The target is a DinB family protein from Phaeodactylibacter sp.

Target sequence: MKTTQLISELQTTVQGIIETVEAEILPLNKAALNWKPAPEAWSILECFEHLNRYNRFYNAELERALARSARPATFQPGWLGNYFVQSISPGNTKPMKTMKHLNPLGSKLGVKVLEEFLAHQRHLLELLGKAKGANLNQRLVKVEILPLLRLKTGDAFRFVVAHEQRHLQQAIRLKGGGADTVDAVDTVDSIDAVDTIDAVDSGQ

Starting nanobody binder, numbered sequentially along the chain: QVQLQESGGGLVQAGGSLRLSCVASGRTSRPDQSVWFRQAPGKERKFVAAITDDGAGEAESVKGRFTISRDNAKNTVHLQMNSLKPEDTAVYYCHSSYRGSDGDYWGKGTQVTVSS

The predicted pose of the binder on its target:
């Protein structure tokens, strides 16, 4: 995939996420934003707080990676990047667990969660603009759940955006006042999670 | 180009130990990162352990039982597996990422079967 095409597609997707949140989520009242289909399920606000926790980490990592980047080169997706993107993509219906520090359950949340999310998206668009001048093949972005691993900068952008699409879809389903599909509820806990890999700081 | 070959798998009783090796050929430089994954029947590949110049780490499900290490002089990555359980039964794959255009490489996998 050409680097300019990848960046353009990601920018379009992030802009679409912003527009959808502004049109479909921001106008909802507090009761709708905090509604939960079950005690262990996430509300709309909890979905966006979960995304904010990812954005706080990855936007900082991406900024650092772009500041250290070499001259632009044609992007080649890595297998590890594809693995993480595929695992978190909206099309993956398999249940996943969320690590404790990324689990928003039990948080006291208000509309400022959405304001923060939108600010993170505008920052992400700025980072994607800077990505045009970067070598996206450099493995400069730490994986939050295992900081010893590095993703290619381009794969980290792909992962962040795919993860946001997944939880935006989840939030939109909650807007309808419905739970996940019957199959998802019947076969798994309504709280989906990424399979956790505890990062071990070996001190090496 | 690089070829990775795993070895050391087999059948072992629960509580036993195995040591997996992944030998790289066709290249003498050190990879940026090496990772063990495993794939149980009917499941997706899952992370097991990783090693880089910054250190090593193992998945929570195997922490304290599995240890990743490497021997750069022999271009080999190891996975020491102790206190094996039936749920550790899987095909184990090594994966190495190299700097620049050399890309990513997989081994063919080695079967580990833990009997109760």
């Amino acid at each position: 995939m050409k680097t300019t095409q990848l960046i353009s597609e990601l920018q379009t997707t992030v802009q679409g996420i912003i527009e959808t949140v502004e049109a479909e989520i921001l106008p909802l009242n507090k009761a709708a934003l905090n509604w939960k289909p079950a005690p262990e399920a996430w509300s709309i606000l909890e979905c966006f707080e979960h995304l904010n926790r990812y954005n706080r980490f990855y936007n900082a990592e991406l900024e650092r990676a772009l500041a250290r980047s070499a001259r632009p080169a044609t992007f080649q997706p890595g297998w590890l990047g594809n693995y993480f993107v595929q695992s978190i993509s909206p099309g993956n219906t398999k249940p996943m667990k969320t690590m404790k520090h990324l689990n928003p359950l039990g948080s006291k949340l208000g509309v400022k969660v959405l304001e923060e999310f939108l600010a993170h998206q505008r920052h992400l668009l700025e980072l994607l603009g800077k990505a045009k001048g970067a070598n996206l093949n450099q493995r400069l972005v730490k994986v939050e759940i295992l900081p010893l691993l590095r993703l290619k900068t381009g794969d980290a952008f792909r992962f962040v955006v795919a993860h946001e699409q997944r939880h935006l879809q989840q939030a939109i389903r909650l807007k309808g006042g419905g739970a996940d599909t019957v199959d998802a509820v019947d076969t798994v806990d309504s709280i989906d999670a990424v399979d956790t890999i505890d990062a071990v700081d070996s001190g090496q | 180009q690089v070829q990775l070959q795993e070895s050391g798998g087999g059948l072992v009783q629960a509580g036993g130990s195995l040591r997996l090796s992944c030998v790289a050929s066709g290249r003498t430089s050190r990879p940026d990162q090496s990772v063990w994954f495993r794939q149980a029947p009917g499941k997706e590949r899952k992370f097991v352990a990783a090693i880089t110049d910054d250190g090593a780490g193992e998945a929570e499900s195997v922490k304290g039982r599995f240890t990743i290490s490497r021997d750069n002089a022999k271009n080999t990555v190891h996975l020491q597996m102790n206190s094996l359980k039936p749920e550790d039964t899987a095909v184990y794959y090594c994966h190495s990422s190299y700097r620049g255009s050399d890309g990513d490489y997989w081994g063919k996998g080695t079967q580990v079967t833990v009997s109760s």

Every structure and effect described here is a computed prediction, not a measurement.

If the T52S, E58Y candidate were built, would it bind better than the starting design?

Result: Most likely, yes, by a large predicted margin. In CDR2, T52 only grazes target L148, whereas the smaller S52 packs against it and hydrogen-bonds to its backbone in a shifted pose. Position 58 has no steady contact before or after, so serine is the likelier contributor, though the edits are not separated. Both enter the parent sequence, the best design so far.

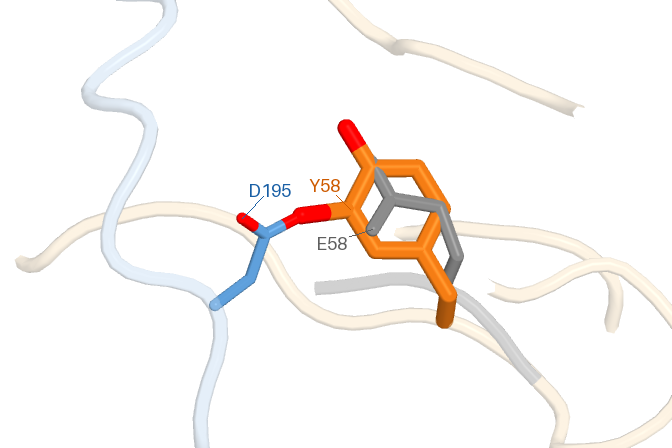
E58Y near target D195, with the old binder laid onto the new pose, the old side chain gray, the new orange and the target blue. Dashes in these pictures mark polar contacts in a single prediction; the text follows the consensus of the predictions, so the two can differ.

Which way does binding move with S52R and G57L?

Result: Steeply downward, in the prediction. S52 bonds to target L148, and G57 lies lightly against target L146 and L148. With arginine and leucine there, no reliable pose emerges, perhaps for lack of room.

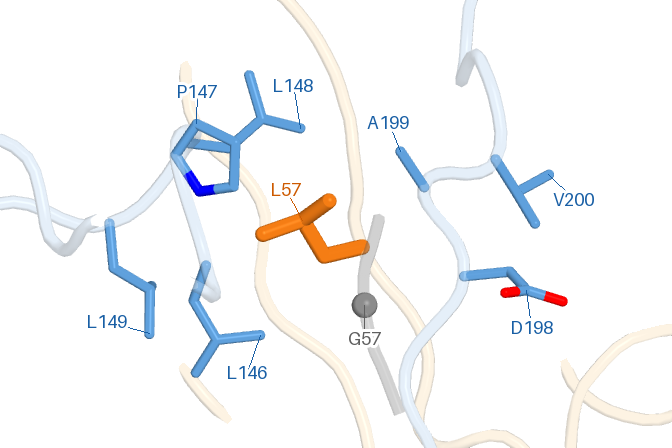
G57L beside target residues L146 to L149 and D198 to V200.

Should A50V with S52Y count as a gain in binding?

Result: No, a large loss is predicted. In the parent sequence, A50 rests on target L149 and S52 bonds to neighboring L148. The candidate cannot be placed with confidence, which suggests that one or both larger side chains crowd these leucines.

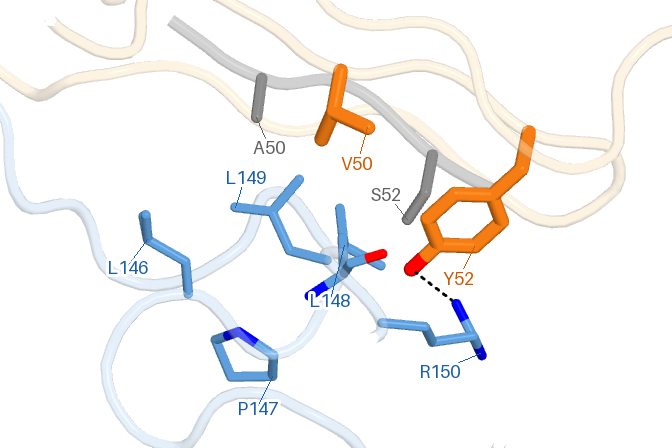
A50V and S52Y beside target residues L146 to R150.

Would a candidate carrying Q33M and I51S outdo the parent sequence?

Result: Probably not; it is expected to fall far short. In CDR1, M33 still packs against target L149 but cannot make glutamine's hydrogen bond to the backbone of target R150. Position 51 remains marginal, while the pose shifts and S52 loses its bond to target L148. The missing bonds may explain the drop.

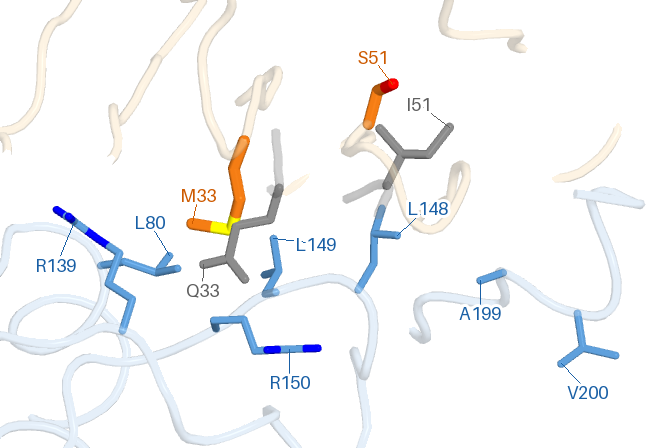
Q33M and I51S with target L148, L149 and R150.

In which direction does D54R take binding?

Result: Upward: predicted binding improves. In CDR2, D54 packs against target L148 and forms a salt bridge with target R150. R54 packs against both and hydrogen-bonds to the L148 backbone. As the pose shifts, CDR3 gains contacts with target N137 and R139. These gains apparently outweigh placing two positive charges close together. D54R is carried forward.

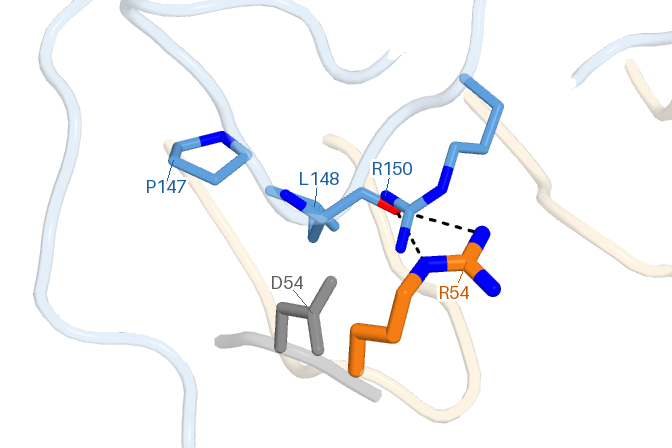
D54R with target P147, L148 and R150.

Is G55E a gain-of-binding edit?

Result: No, modelled binding is far weaker. G55 in CDR2 only brushes target L148. Glutamate packs against that leucine, but the pose moves and the binder's R54 loses its packing on target L148 and R150. A side chain here seems to come at its neighbor's expense.

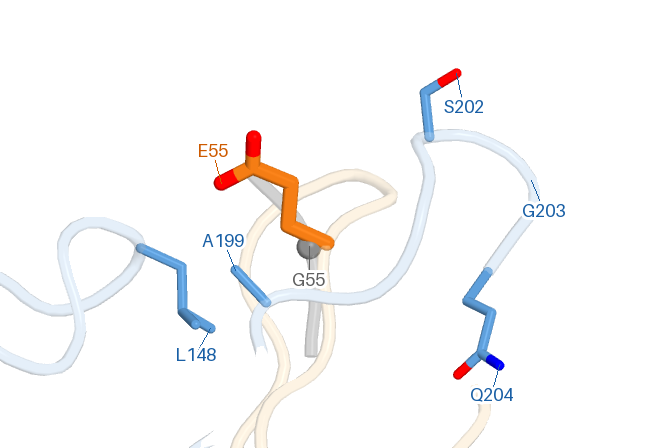
G55E with target L148, A199 and S202.

Would R54K with G55I beat the parent sequence?

Result: Probably not; predicted binding is much worse. I55 packs against target L148, but K54 holds none of arginine's contacts, and CDR3 loses contacts with target N137 and R139. Keeping a positive charge at 54 is not enough in this pair, although either edit could be responsible.

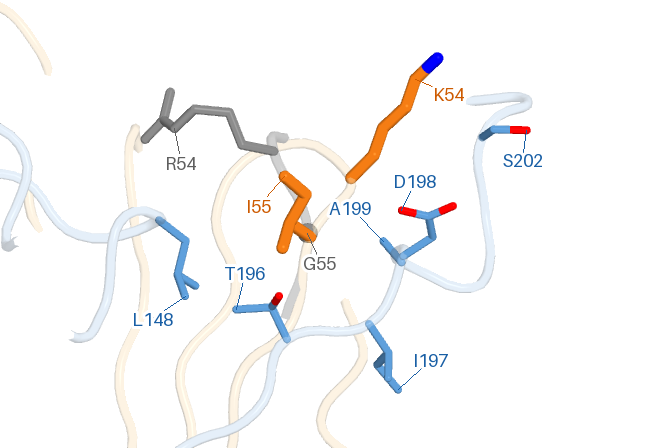
R54K and G55I near target L148 and T196 to A199, with the old binder laid onto the new pose.

What happens to binding with G57P?

Result: It is predicted to deteriorate sharply. G57 skims target L146, L148 and I197, and proline leaves no dependable pose. Since this edit stands alone, it suggests that CDR2 needs glycine's small size or backbone freedom here.

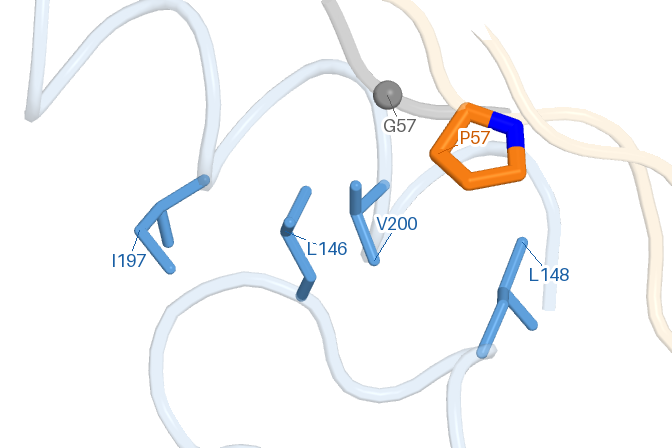
G57P with target L146, L148, I197 and V200.

Does the S52I, Y58K candidate gain binding?

Result: No, it loses heavily in the prediction. I52 packs against target L148 but has no hydroxyl to bond with its backbone, and the binder's F47 loses a backbone bond to target Y83. Position 58 stays peripheral. Nonpolar packing may be a poor substitute for serine's bond, though Y58K could contribute.

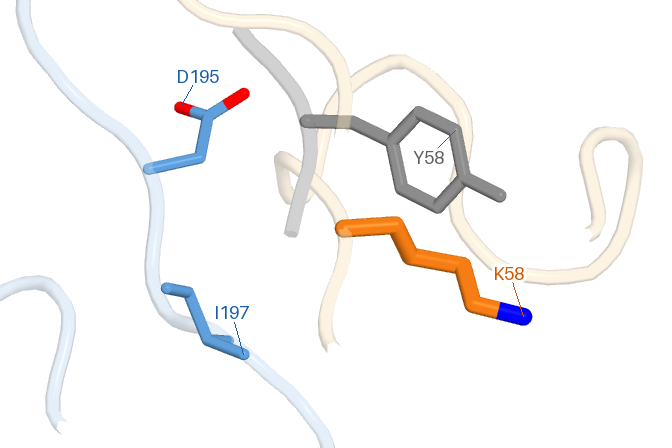
Y58K with target D195 and I197.

If built, would the D32E, S97T candidate surpass the parent sequence?

Result: Most likely, yes; computed binding improves. D32 in CDR1 has no steady contact, whereas the longer E32 packs against target R139 and forms a salt bridge with it. In CDR3, T97 packs against that arginine just as serine does. Glutamate's reach is a plausible cause, but neither edit is tested alone. Both join the parent sequence.

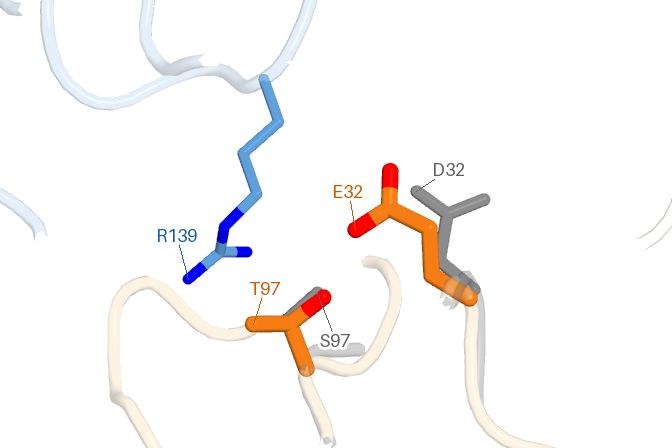
D32E and S97T with target R139.

Which way do Q33N and A59S move binding?

Result: Downward: predicted binding weakens. The shorter N33 retains glutamine's contacts with target L149 and R150, and S59 in CDR2 gains only a glancing touch on target D198. However, the binder's E32 loses its packing and salt bridge with target R139, so the cost may be indirect.

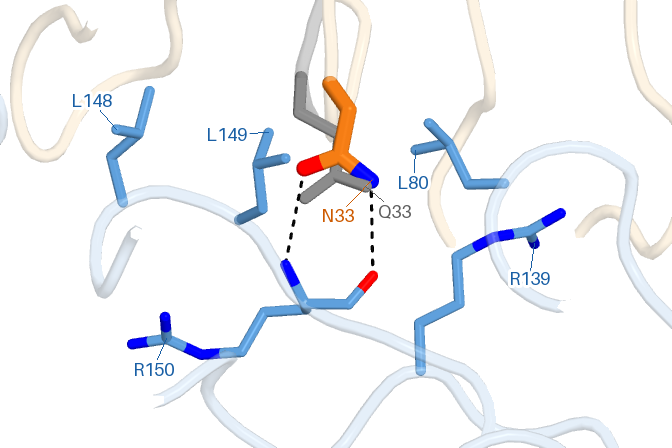
Q33N with target R139, L149 and R150.

Should A50I with G57I be considered a gain in binding?

Result: No, a large loss is expected. I50 adds target L148 to its contact with L149, and I57 packs against target L146 and L148. Yet the pose shifts, separating E32 from target R139 and framework F37 from target Y83. Extra bulk at the leucines appears to unseat the binder elsewhere.

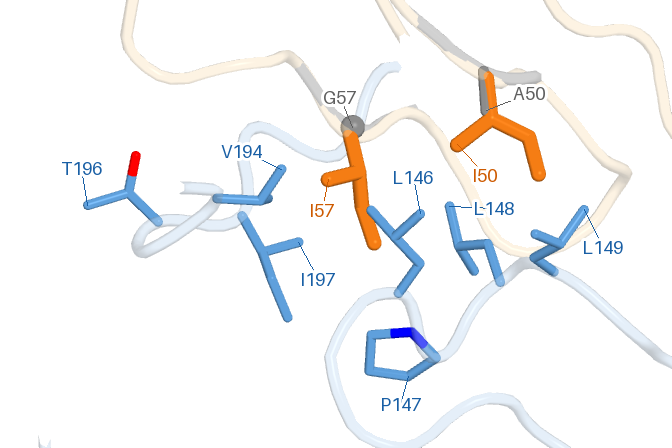
A50I and G57I near target L146 to L149, with the old binder laid onto the new pose.

Would G57R with D104A bind better than the parent sequence?

Result: Probably not; it is predicted to be far worse, and no trustworthy pose is found. Arginine puts a long, charged side chain where glycine skirts the target's leucines. In CDR3, alanine removes the group that D104 uses to bond to the backbone of target W79. Either change could be damaging.

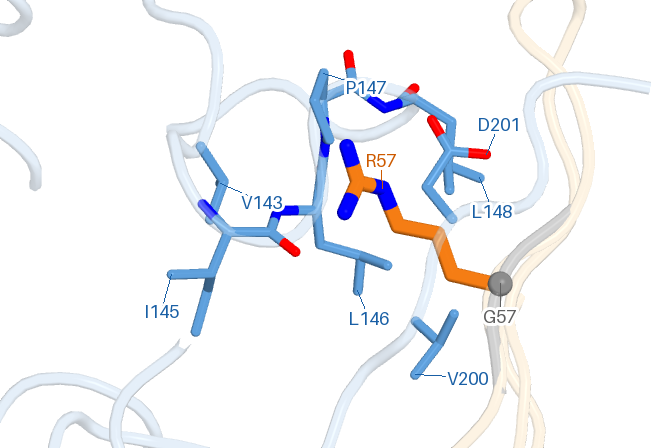
G57R near target I145 to L148, V200 and D201, with the candidate laid onto the earlier design's pose.

In which direction does binding change with T97Q?

Result: Downward, according to the prediction. Q97 keeps threonine's packing on target R139, adds a hydrogen bond to it and reaches target L80. But the pose shifts: although Y98 and D104 gain bonds to R139, E32 loses its packing there, S101 its backbone bond, and D102 its contact with target N137. The rearrangement seems to cost more than it brings.

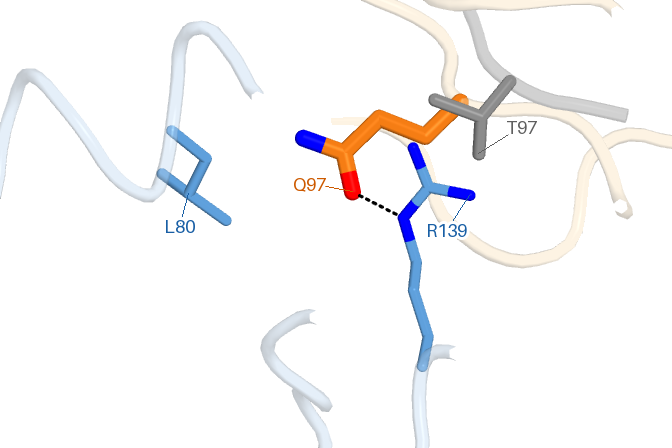
T97Q with target L80 and R139.

Do S52A and A56G amount to a gain in binding?

Result: No, computed binding falls a long way. A52 cannot make serine's hydrogen bond and merely grazes target L148, as CDR2 position 56 does before and after. Small size alone seems insufficient at 52, although glycine at 56 might also loosen the loop.

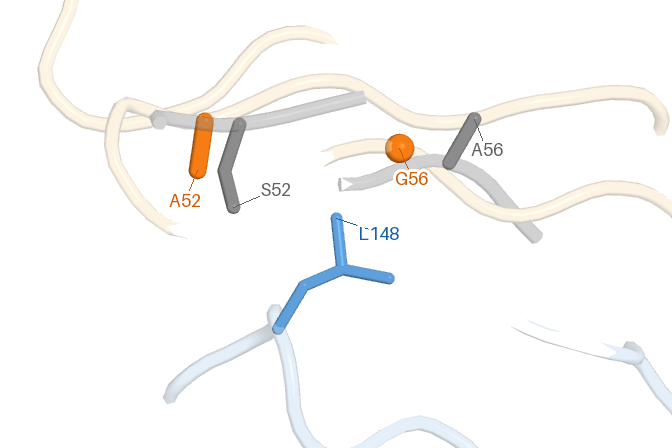
S52A and A56G with target L148.

Would the I51N, S101R candidate beat the parent sequence?

Result: Probably not; they are predicted to be about even. Position 51 hardly touches target L148 either way. Position 101 in CDR3 bonds to target R139 through its own backbone, which may be why a different side chain is tolerated. Neither edit is kept.

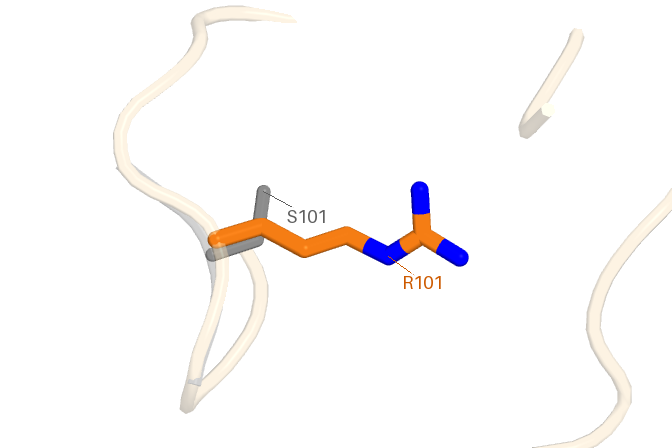
S101R, with no target residue close enough to be drawn.

How does binding respond to G55P and Y98Q?

Result: It drops steeply in the prediction. P55 packs against target A199 in place of glycine's light touch on target L148, while CDR3 position 98 stays at the edge of target R139. Framework residues R45 and F47 lose contacts with target W79 and Y83, respectively. Proline may distort CDR2, but the local contacts do not explain those losses.

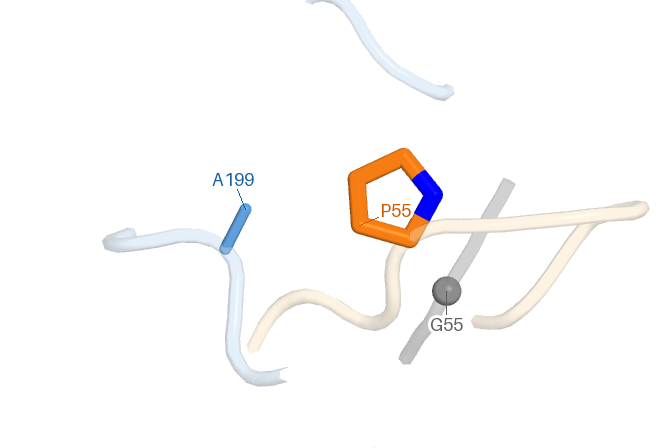
G55P with target A199.

Is G57V with Y58L a gain-of-binding candidate?

Result: No, its predicted binding is far poorer. V57 packs against target L146 and L148, and position 58 remains marginal. The pose shifts and F47 loses its packing on target Y83. This fits the preference for glycine suggested by every other edit at 57, though Y58L may share the blame.

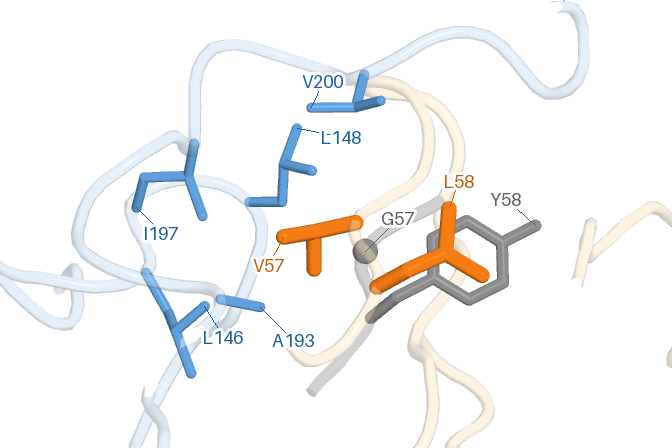
G57V and Y58L with target L146, L148, A193, I197 and V200.

Which design comes out best overall?

It carries D32E, T52S, D54R, E58Y and S97T. Its interface is modelled with confidence, and it is predicted to bind far better than the starting design.

Final sequence: QVQLQESGGGLVQAGGSLRLSCVASGRTSRPEQSVWFRQAPGKERKFVAAISDRGAGYAESVKGRFTISRDNAKNTVHLQMNSLKPEDTAVYYCHSTYRGSDGDYWGKGTQVTVSS

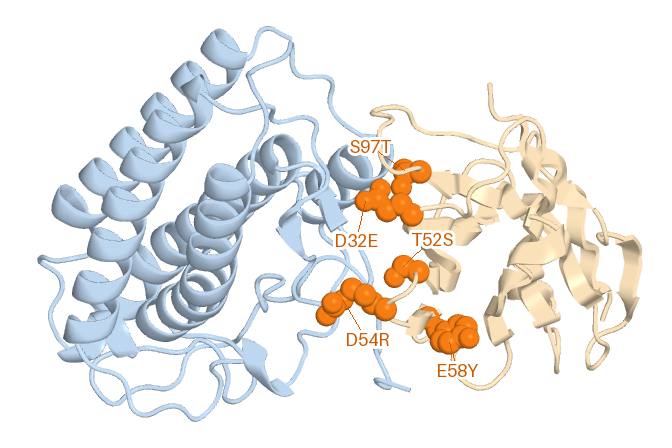
The whole final complex, with the target pale blue, the binder pale orange and side chains that differ from the start as orange spheres.

What does this target want from a binder?

Along the target's L146 to R150 stretch, the predictions favor hydrogen bonds to the backbone with modest packing. On the binder, that means serine at 52, glutamine at 33, a small alanine at 50, and arginine at 54 lying against target L148 and R150.

Around target R139, they favor glutamate at binder position 32 together with a compact threonine at 97, supported by backbone bonds from binder residues 101 to 103. The target's helical W79 and Y83 are covered by framework residues F37, R45, F47 and W106, which are never edited, and by D104 in CDR3.

The predictions argue against replacing the binder's G55 or G57, adding bulk at 50 or 52, or giving up the hydrogen bonds at 33 and 52, though much of that evidence comes from paired edits. Added hydrophobic contact with the target's leucines is not favored when it costs contacts elsewhere.